Engineer: The target is a GNAT family acetyltransferase from Jatrophihabitans, or possibly one domain of it, and the binder is a nanobody.

Target sequence: MPGPGSAPSYAGSVRFVIEPRPYSDPDVVRLVAEVQQLYVEMYGGPDAAAVVDDEFSPPQGLMLVGLLEDVAVAMGGWRRLPDGSAEIKRMYVSVAAQRRGLGRLVLAEVERTAAAAGVEQLVLNTGPHQHAAIALYEAEGYRPYPAFGHYADHGDALFFAKPLGTGAVS

Starting nanobody: EVQLVESGGGLVQPGGSLRLSCAASDYTFKDYVFGWYRQAPGKGREFVAAIDVNDNTYYADSVKGRFTISRDNSKNTVYLQMNSLRAEDTAVYYCAAKSPGQKYMTYWGQGTQVTVSS

Backbone model:
């Protein structure tokens, strides 16, 4: 490939690489457990939306892990929805690695890989108090979107979407 | 819609035990996620423990191994067994509930005071 598709952009000289991993990978399992514990403390329980391991494998989806000096510290994934969009799930940067812009780098790779797989739109949900996540999504072109899925019915989640191509502009 | 009433708070010595109860008024008790939260003087409210509709339990790191959340669906009651109490556990303890489709706890009790002091 001519350019470095995911070349590290990072404070200091520390290397950061993003690569696909199966959802069952030990690093993914650990990072999922970490983020689910944050949700337990924030919401009183883990993200209860159904997840099946195969949803994050091609062609239905993808799970990405970000490695800082070969240590997995970040992740994010996407999974196809029936309507031709894909849902972003499992976005997380470990506490020790936060505030270094790694979330934006993982999000960019989620977007790139989803677009390459023919996904026309990414959607997601988040809690209204996740201010850093909301700011990241808004800065990266995500806009409010109608409620969907497990958290749709009670109005205490925020929903965002971003189109990934130049499909019919209008 | 669901009303929550805590009881069982009080004064206890360090190393002691206390059991909190939370009575729920809703006949659909089994369909809620329940939790216990606490607020110490001068601090924000913090998560303590939760139990989901499948009886999976979750705990803050600071209480793991010392506190146990449980529920009795026949009595519409949630419990928090607190063992090996420390001065840092002094707080008002709140029972809370949500439906599984919500991100945040929606229903809250009035709280019960727990004071750990020698």

Where is the site?

Analyst: It spans the target's helical stretch from Q36 to Y43, the following loop to A48, and strands and loops around N125 to H129 and F148 to F159. Numbering is sequential along each chain, with no antibody scheme, and all mutations are in the binder. Every structure and binding effect here is computed rather than measured.

Engineer: If we introduce Y58Q+S99A, should we expect the binder to improve?

Analyst: No, expect a steep decline. Y58 in CDR2 rests against target V40 and P46, while S99 in CDR3 only grazes target H154. The mutant has no reliable pose. Losing an aromatic ring from a nonpolar patch is a plausible cause, though the mutations aren't tested separately.

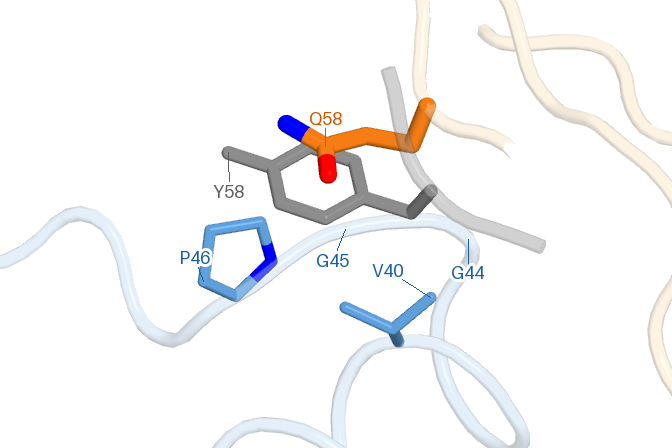
Y58Q near target V40, G44, G45 and P46, with the old side chain gray, the new one orange and target residues blue. Each close-up shows one of several predicted models, with close polar atoms joined by dashes; the text follows the consensus of the predictions, so the two can differ.

Engineer: What is the expected outcome of P100Q+G101T relative to the best design so far?

Analyst: Binding is likely much impaired. In CDR3, the P100 backbone hydrogen-bonds to target H150, and G101 lies lightly against target H150, Y151 and H154. No dependable pose emerges afterward. Proline restricts a backbone and glycine permits unusual turns, so replacing both may reshape the loop.

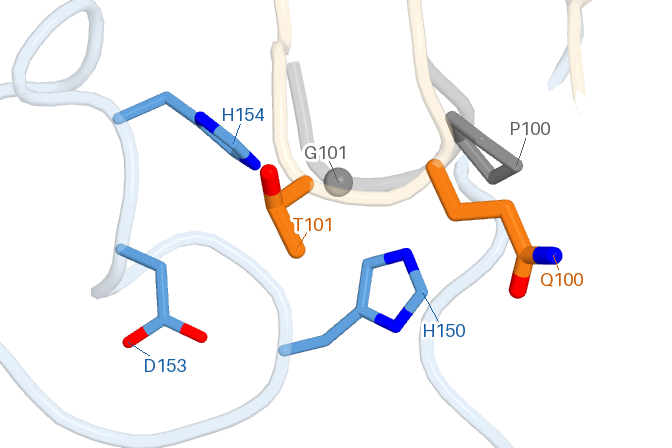
P100Q+G101T laid onto the earlier pose, near target H150, D153 and H154.

Engineer: Is N56I+G101L+M105Y an upgrade or a downgrade?

Analyst: A large predicted downgrade. N56 in CDR2 has no steady contact, G101 is barely engaged, and M105 in CDR3 leans on target G44. All three gain bulk, but the mutant can't be placed with confidence, so contacts don't reveal the cause.

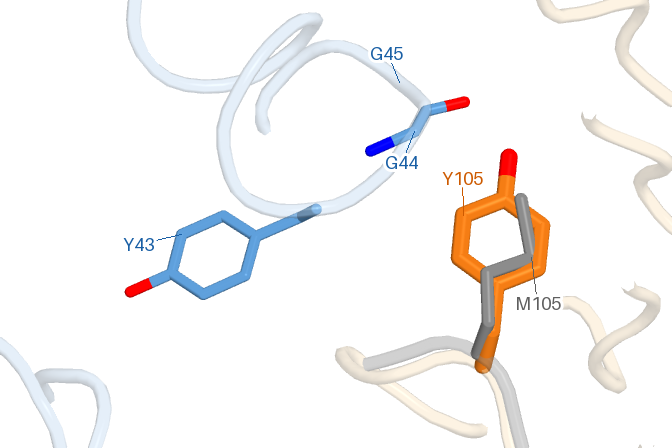
M105Y laid onto the earlier pose, near target Y43, G44 and G45.

Engineer: How does S99T+K103Y alter the interaction?

Analyst: It is predicted to be enhanced, making this the best design so far. K103 in CDR3 lies against target Y43, T126, G127, Y151 and A157. Tyrosine trades the Y151 contact for target Y39 and P128, keeping the hydrogen bond to target N125 and the backbone bond to D156. A ring with a polar tip may suit this partly aromatic pocket better than a charged chain. T99 just brushes target A48, but the pose also shifts, bringing binder V33 onto target P46 and A48, so the credit belongs to the pair.

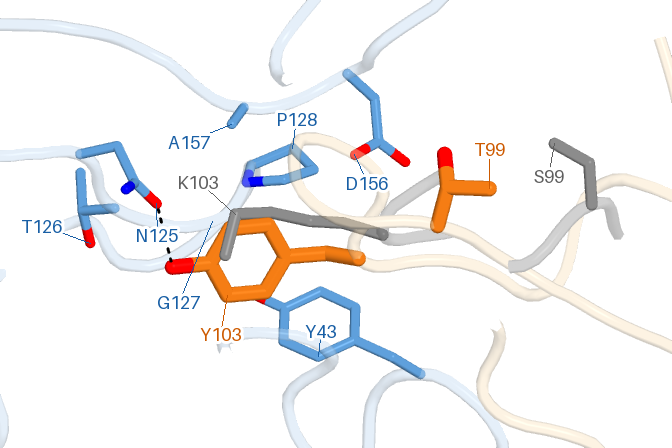
S99T+K103Y with target Y43, N125, T126, G127, P128, D156 and A157.

Engineer: If we add D55S+T99G+M105Y, should we expect an improvement?

Analyst: Yes, improvement is expected, and all three carry forward. M105 touches target G44 and shares a backbone hydrogen bond with target Y43. Y105 instead covers target G44 and G45 and bonds to the G44 backbone. Glycines leave their backbone exposed, which may favor a flat ring. Position 55 in CDR2 has no steady contact either way, and G99 still skims target A48, though either could act indirectly.

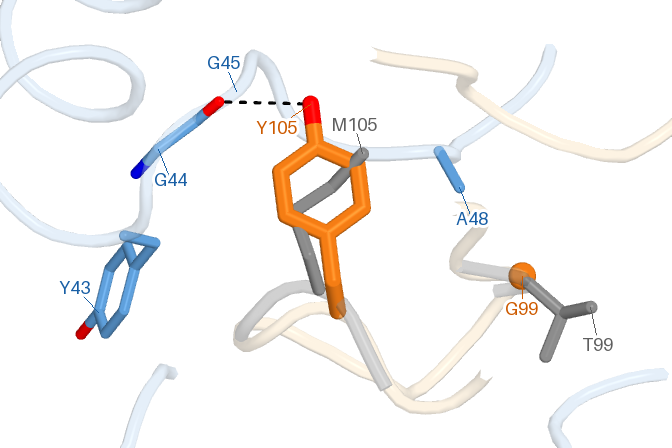
T99G+M105Y with target Y43, G44, G45 and A48.

Engineer: How should G99N+Y104F compare with the best design so far?

Analyst: Binding is likely impaired. F104 in CDR3 keeps the tyrosine's contacts with target Y43, P128 and H129 and its backbone bond to D156. N99 even gains a hydrogen bond to target H154. However, the pose moves: binder V33 leaves target P46 and A48, and binder framework residue Y37 loses its bond to target G44. The new bonds apparently don't repay those losses.

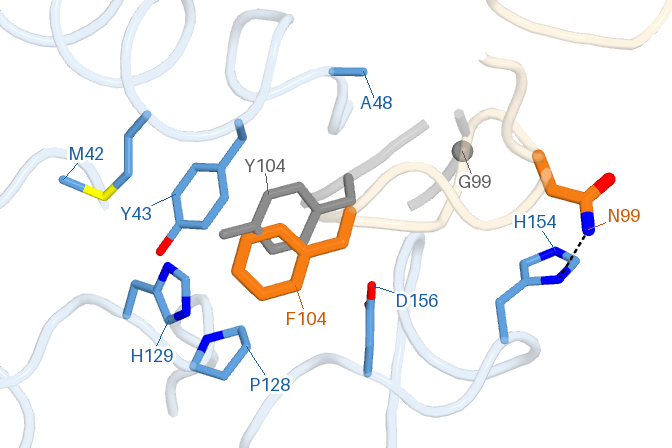
G99N+Y104F with target Y43, A48, P128, H129, H154 and D156.

Engineer: For binding, is D31Y+P100T an upgrade or a downgrade?

Analyst: A major downgrade in the predictions. Position 31 in CDR1 hardly reaches target A48 with either side chain. P100 sits against target H150 and Y151 with a backbone bond to A152, whereas T100 keeps only the Y151 contact. Proline may be holding the loop in shape, although D31Y could contribute.

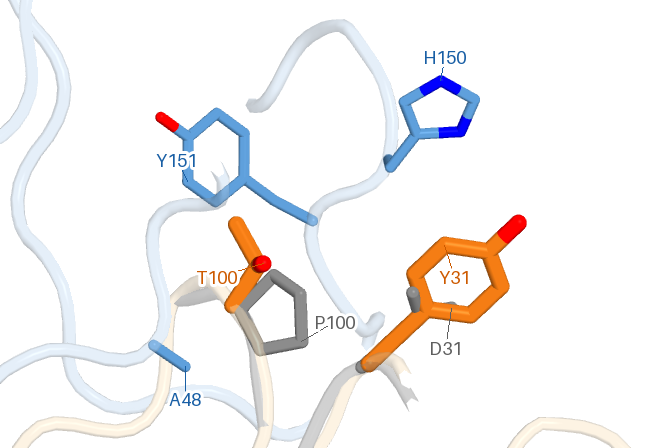
D31Y+P100T with target A48, H150 and Y151.

Engineer: What does Y104G+Y105W do to the interaction?

Analyst: It is predicted to be diminished. W105 reproduces the tyrosine's contacts with target G44 and G45. G104 keeps the backbone bond to target D156 but has no ring to cover target Y43, P128 and H129. That lost packing is the likelier cost, despite small gains elsewhere.

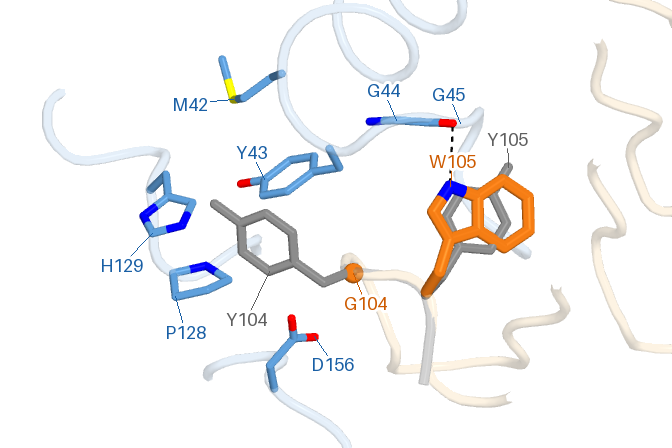
Y104G+Y105W with target Y43, G44, G45, P128, H129 and D156.

Engineer: Would we expect V33I+V53I+Y58V to improve the binder?

Analyst: No, expect a sharp decline. Y58 spans target Q36, V40 and P46, but valine reaches only P46. In CDR1, I33 keeps target A48 and loses P46, while in CDR2, I53 loses the valine's contact with target A50. Every mutated position gives something up, suggesting that this surface needs the right shape as well as nonpolar side chains.

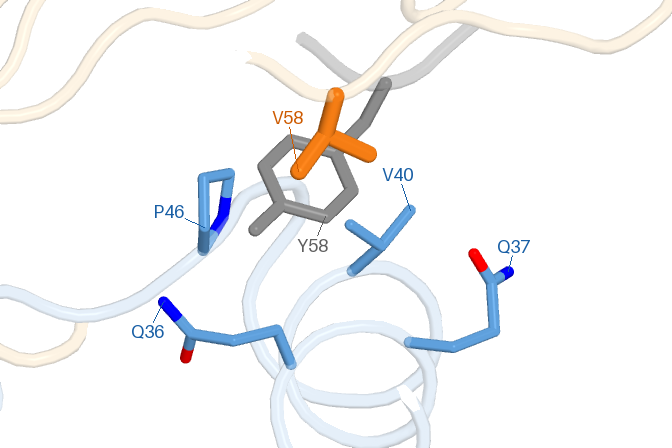
Y58V with target Q36, Q37, V40 and P46.

Engineer: What outcome is expected for G101H+Y103L against the best design so far?

Analyst: Binding is likely far weaker. L103 still touches target Y43 and A157, but loses Y39, T126, G127, P128 and the hydrogen bond to N125. H101 contacts target H150 and D153, giving up the glycine's backbone bonds to target D156 and A157. The pose shifts too, probably because two CDR3 anchors loosen together.

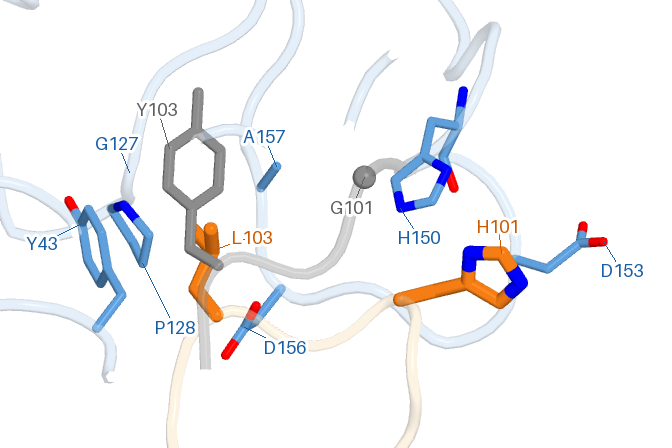
G101H+Y103L with target Y43, G127, P128, H150, D153, D156 and A157.

Engineer: Does N56I+G101L+T106A count as an upgrade or a downgrade?

Analyst: A predicted upgrade, and it becomes the best design so far. L101 keeps the backbone bonds to target D156 and A157 and adds hydrophobic contact with target Y151, A157 and F159. Binder D31 gains a hydrogen bond to target Y151, and binder Q102 gains one to the target H154 backbone. Positions 56 and 106 have no steady contact before or after, so leucine is the likeliest contributor, though it isn't isolated. N56I, G101L and M105Y are now all present, despite faring badly together in the starting design. Their value evidently depends on the surrounding residues.

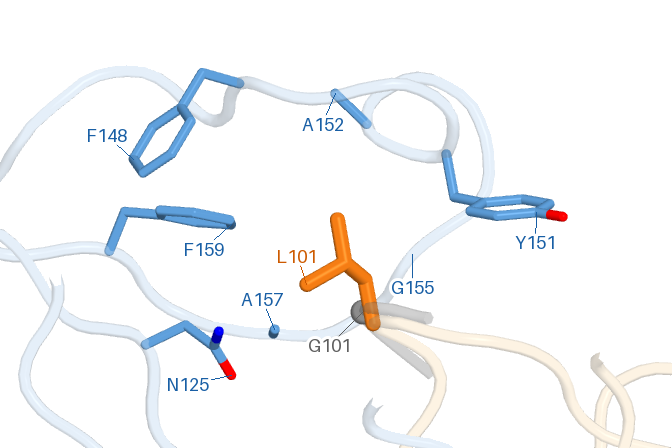
G101L with target F148, Y151, A152, A157 and F159.

Engineer: How does V53L+G99M change the interaction?

Analyst: It is predicted to be greatly diminished. V53 and G99 both graze target A48, and neither replacement finds a steady contact. The pose moves, costing binder D31 its bond to target Y151 and binder V33 its hold on target P46 and A48. Binder D61 also ends up near the like charge of target E41. Both G99N and G99M accompany a displaced V33, hinting that this position has little room.

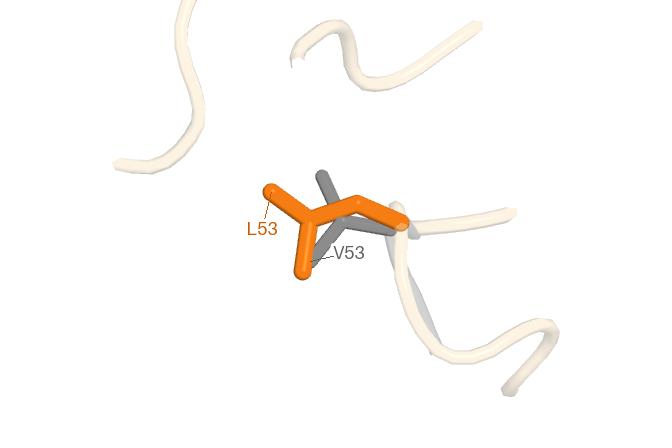
V53L with the old binder laid onto the new pose, and no target residue close enough to draw.

Engineer: If we introduce D31I+L101N, should the binder improve?

Analyst: No, expect no meaningful change, so the best design so far stays. I31 touches target Y151 without the aspartate's hydrogen bond. N101 loses the packing against target Y151 and A157 but keeps F159 and both backbone bonds. Unless the two mutations offset each other, those backbone bonds may matter more than a hydrophobic side chain at 101.

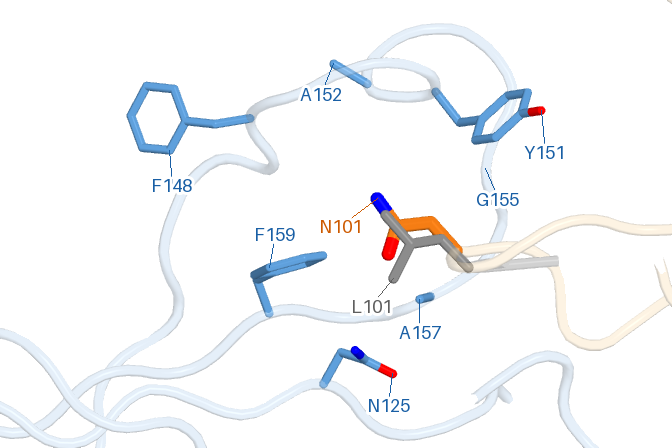
L101N with target F148, Y151, A152, A157 and F159.

Engineer: What should we expect of Y58V+K98Y+Y103N relative to the best design so far?

Analyst: Binding is likely severely impaired, with no trustworthy pose. The mutant removes the rings at 58 and 103, along with K98 in CDR3, which hydrogen-bonds to the backbone of target G45 and P46. A lysine amine suits exposed carbonyls, and tyrosine may not reach them in the same way. Any of the three losses could be responsible.

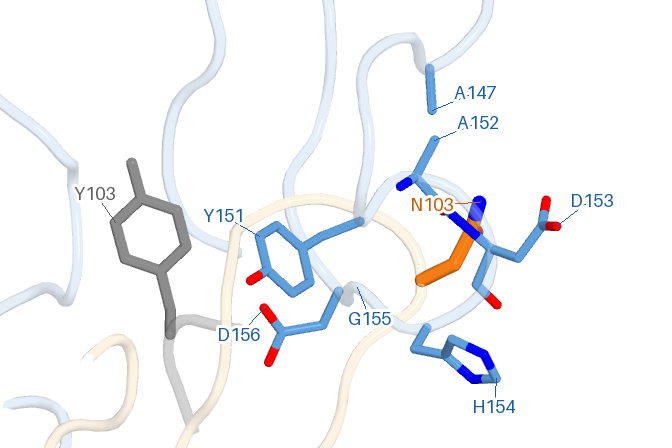
Y103N laid onto the earlier pose, near target Y151, A152, H154, G155 and D156.

Engineer: Is V33I+V53I+Y58K an upgrade or a downgrade?

Analyst: A large predicted downgrade, again without a reliable pose. Lysine puts a flexible, charged chain where Y58 covers target Q36, V40 and P46. The same two isoleucines also appear in the poorly rated mutant with Y58V, so they may share the blame.

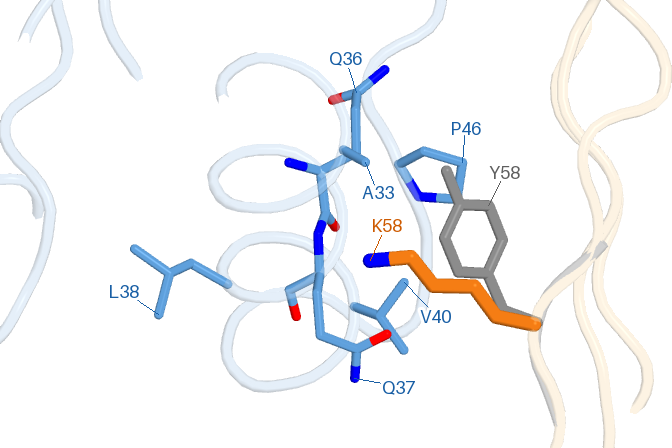
Y58K laid onto the earlier pose, near target Q36, Q37, V40 and P46.

Engineer: Which design is best overall?

Analyst: The one carrying D55S+N56I+S99G+G101L+K103Y+M105Y+T106A. It is predicted to bind far better than the start, with a confidently modelled interface.

Final sequence: EVQLVESGGGLVQPGGSLRLSCAASDYTFKDYVFGWYRQAPGKGREFVAAIDVNSITYYADSVKGRFTISRDNSKNTVYLQMNSLRAEDTAVYYCAAKGPLQYYYAYWGQGTQVTVSS

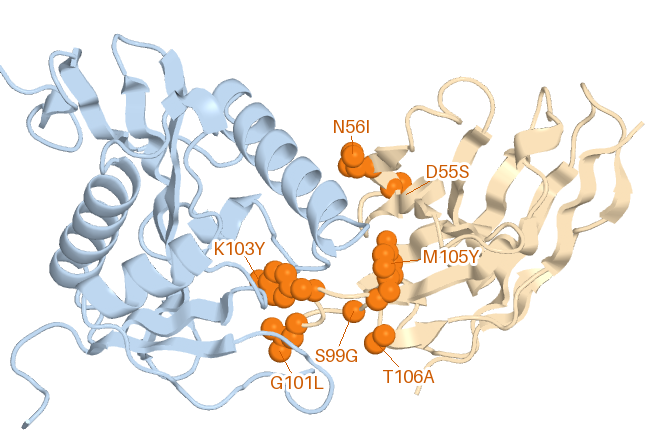
The final complex, with the target pale blue, the binder pale orange and side chains that differ from the start as orange spheres.

Engineer: What does this target want from a binder?

Analyst: The predictions favor a run of aromatic residues in CDR3. Binder Y103 fills the pocket by target Y39 and Y43 and bonds to N125, a ring at 104 covers target P128 and H129, and Y105 lies over target G44 and G45. Binder positions 101, 103 and 104 should keep their backbone bonds to target D156, with leucine or possibly asparagine at 101 against target F159. Proline at 100 and glycine at 99 appear to support that arrangement. Around target P46, the favored binder residues are Y58, a compact V33 and a hydrogen-bonding K98.

Since every mutant combines changes, these preferences are inferences. They argue against removing the rings at 58, 103 or 104, replacing P100, enlarging 33, 53 or 99, or gaining a local hydrogen bond at the price of displacing the binder.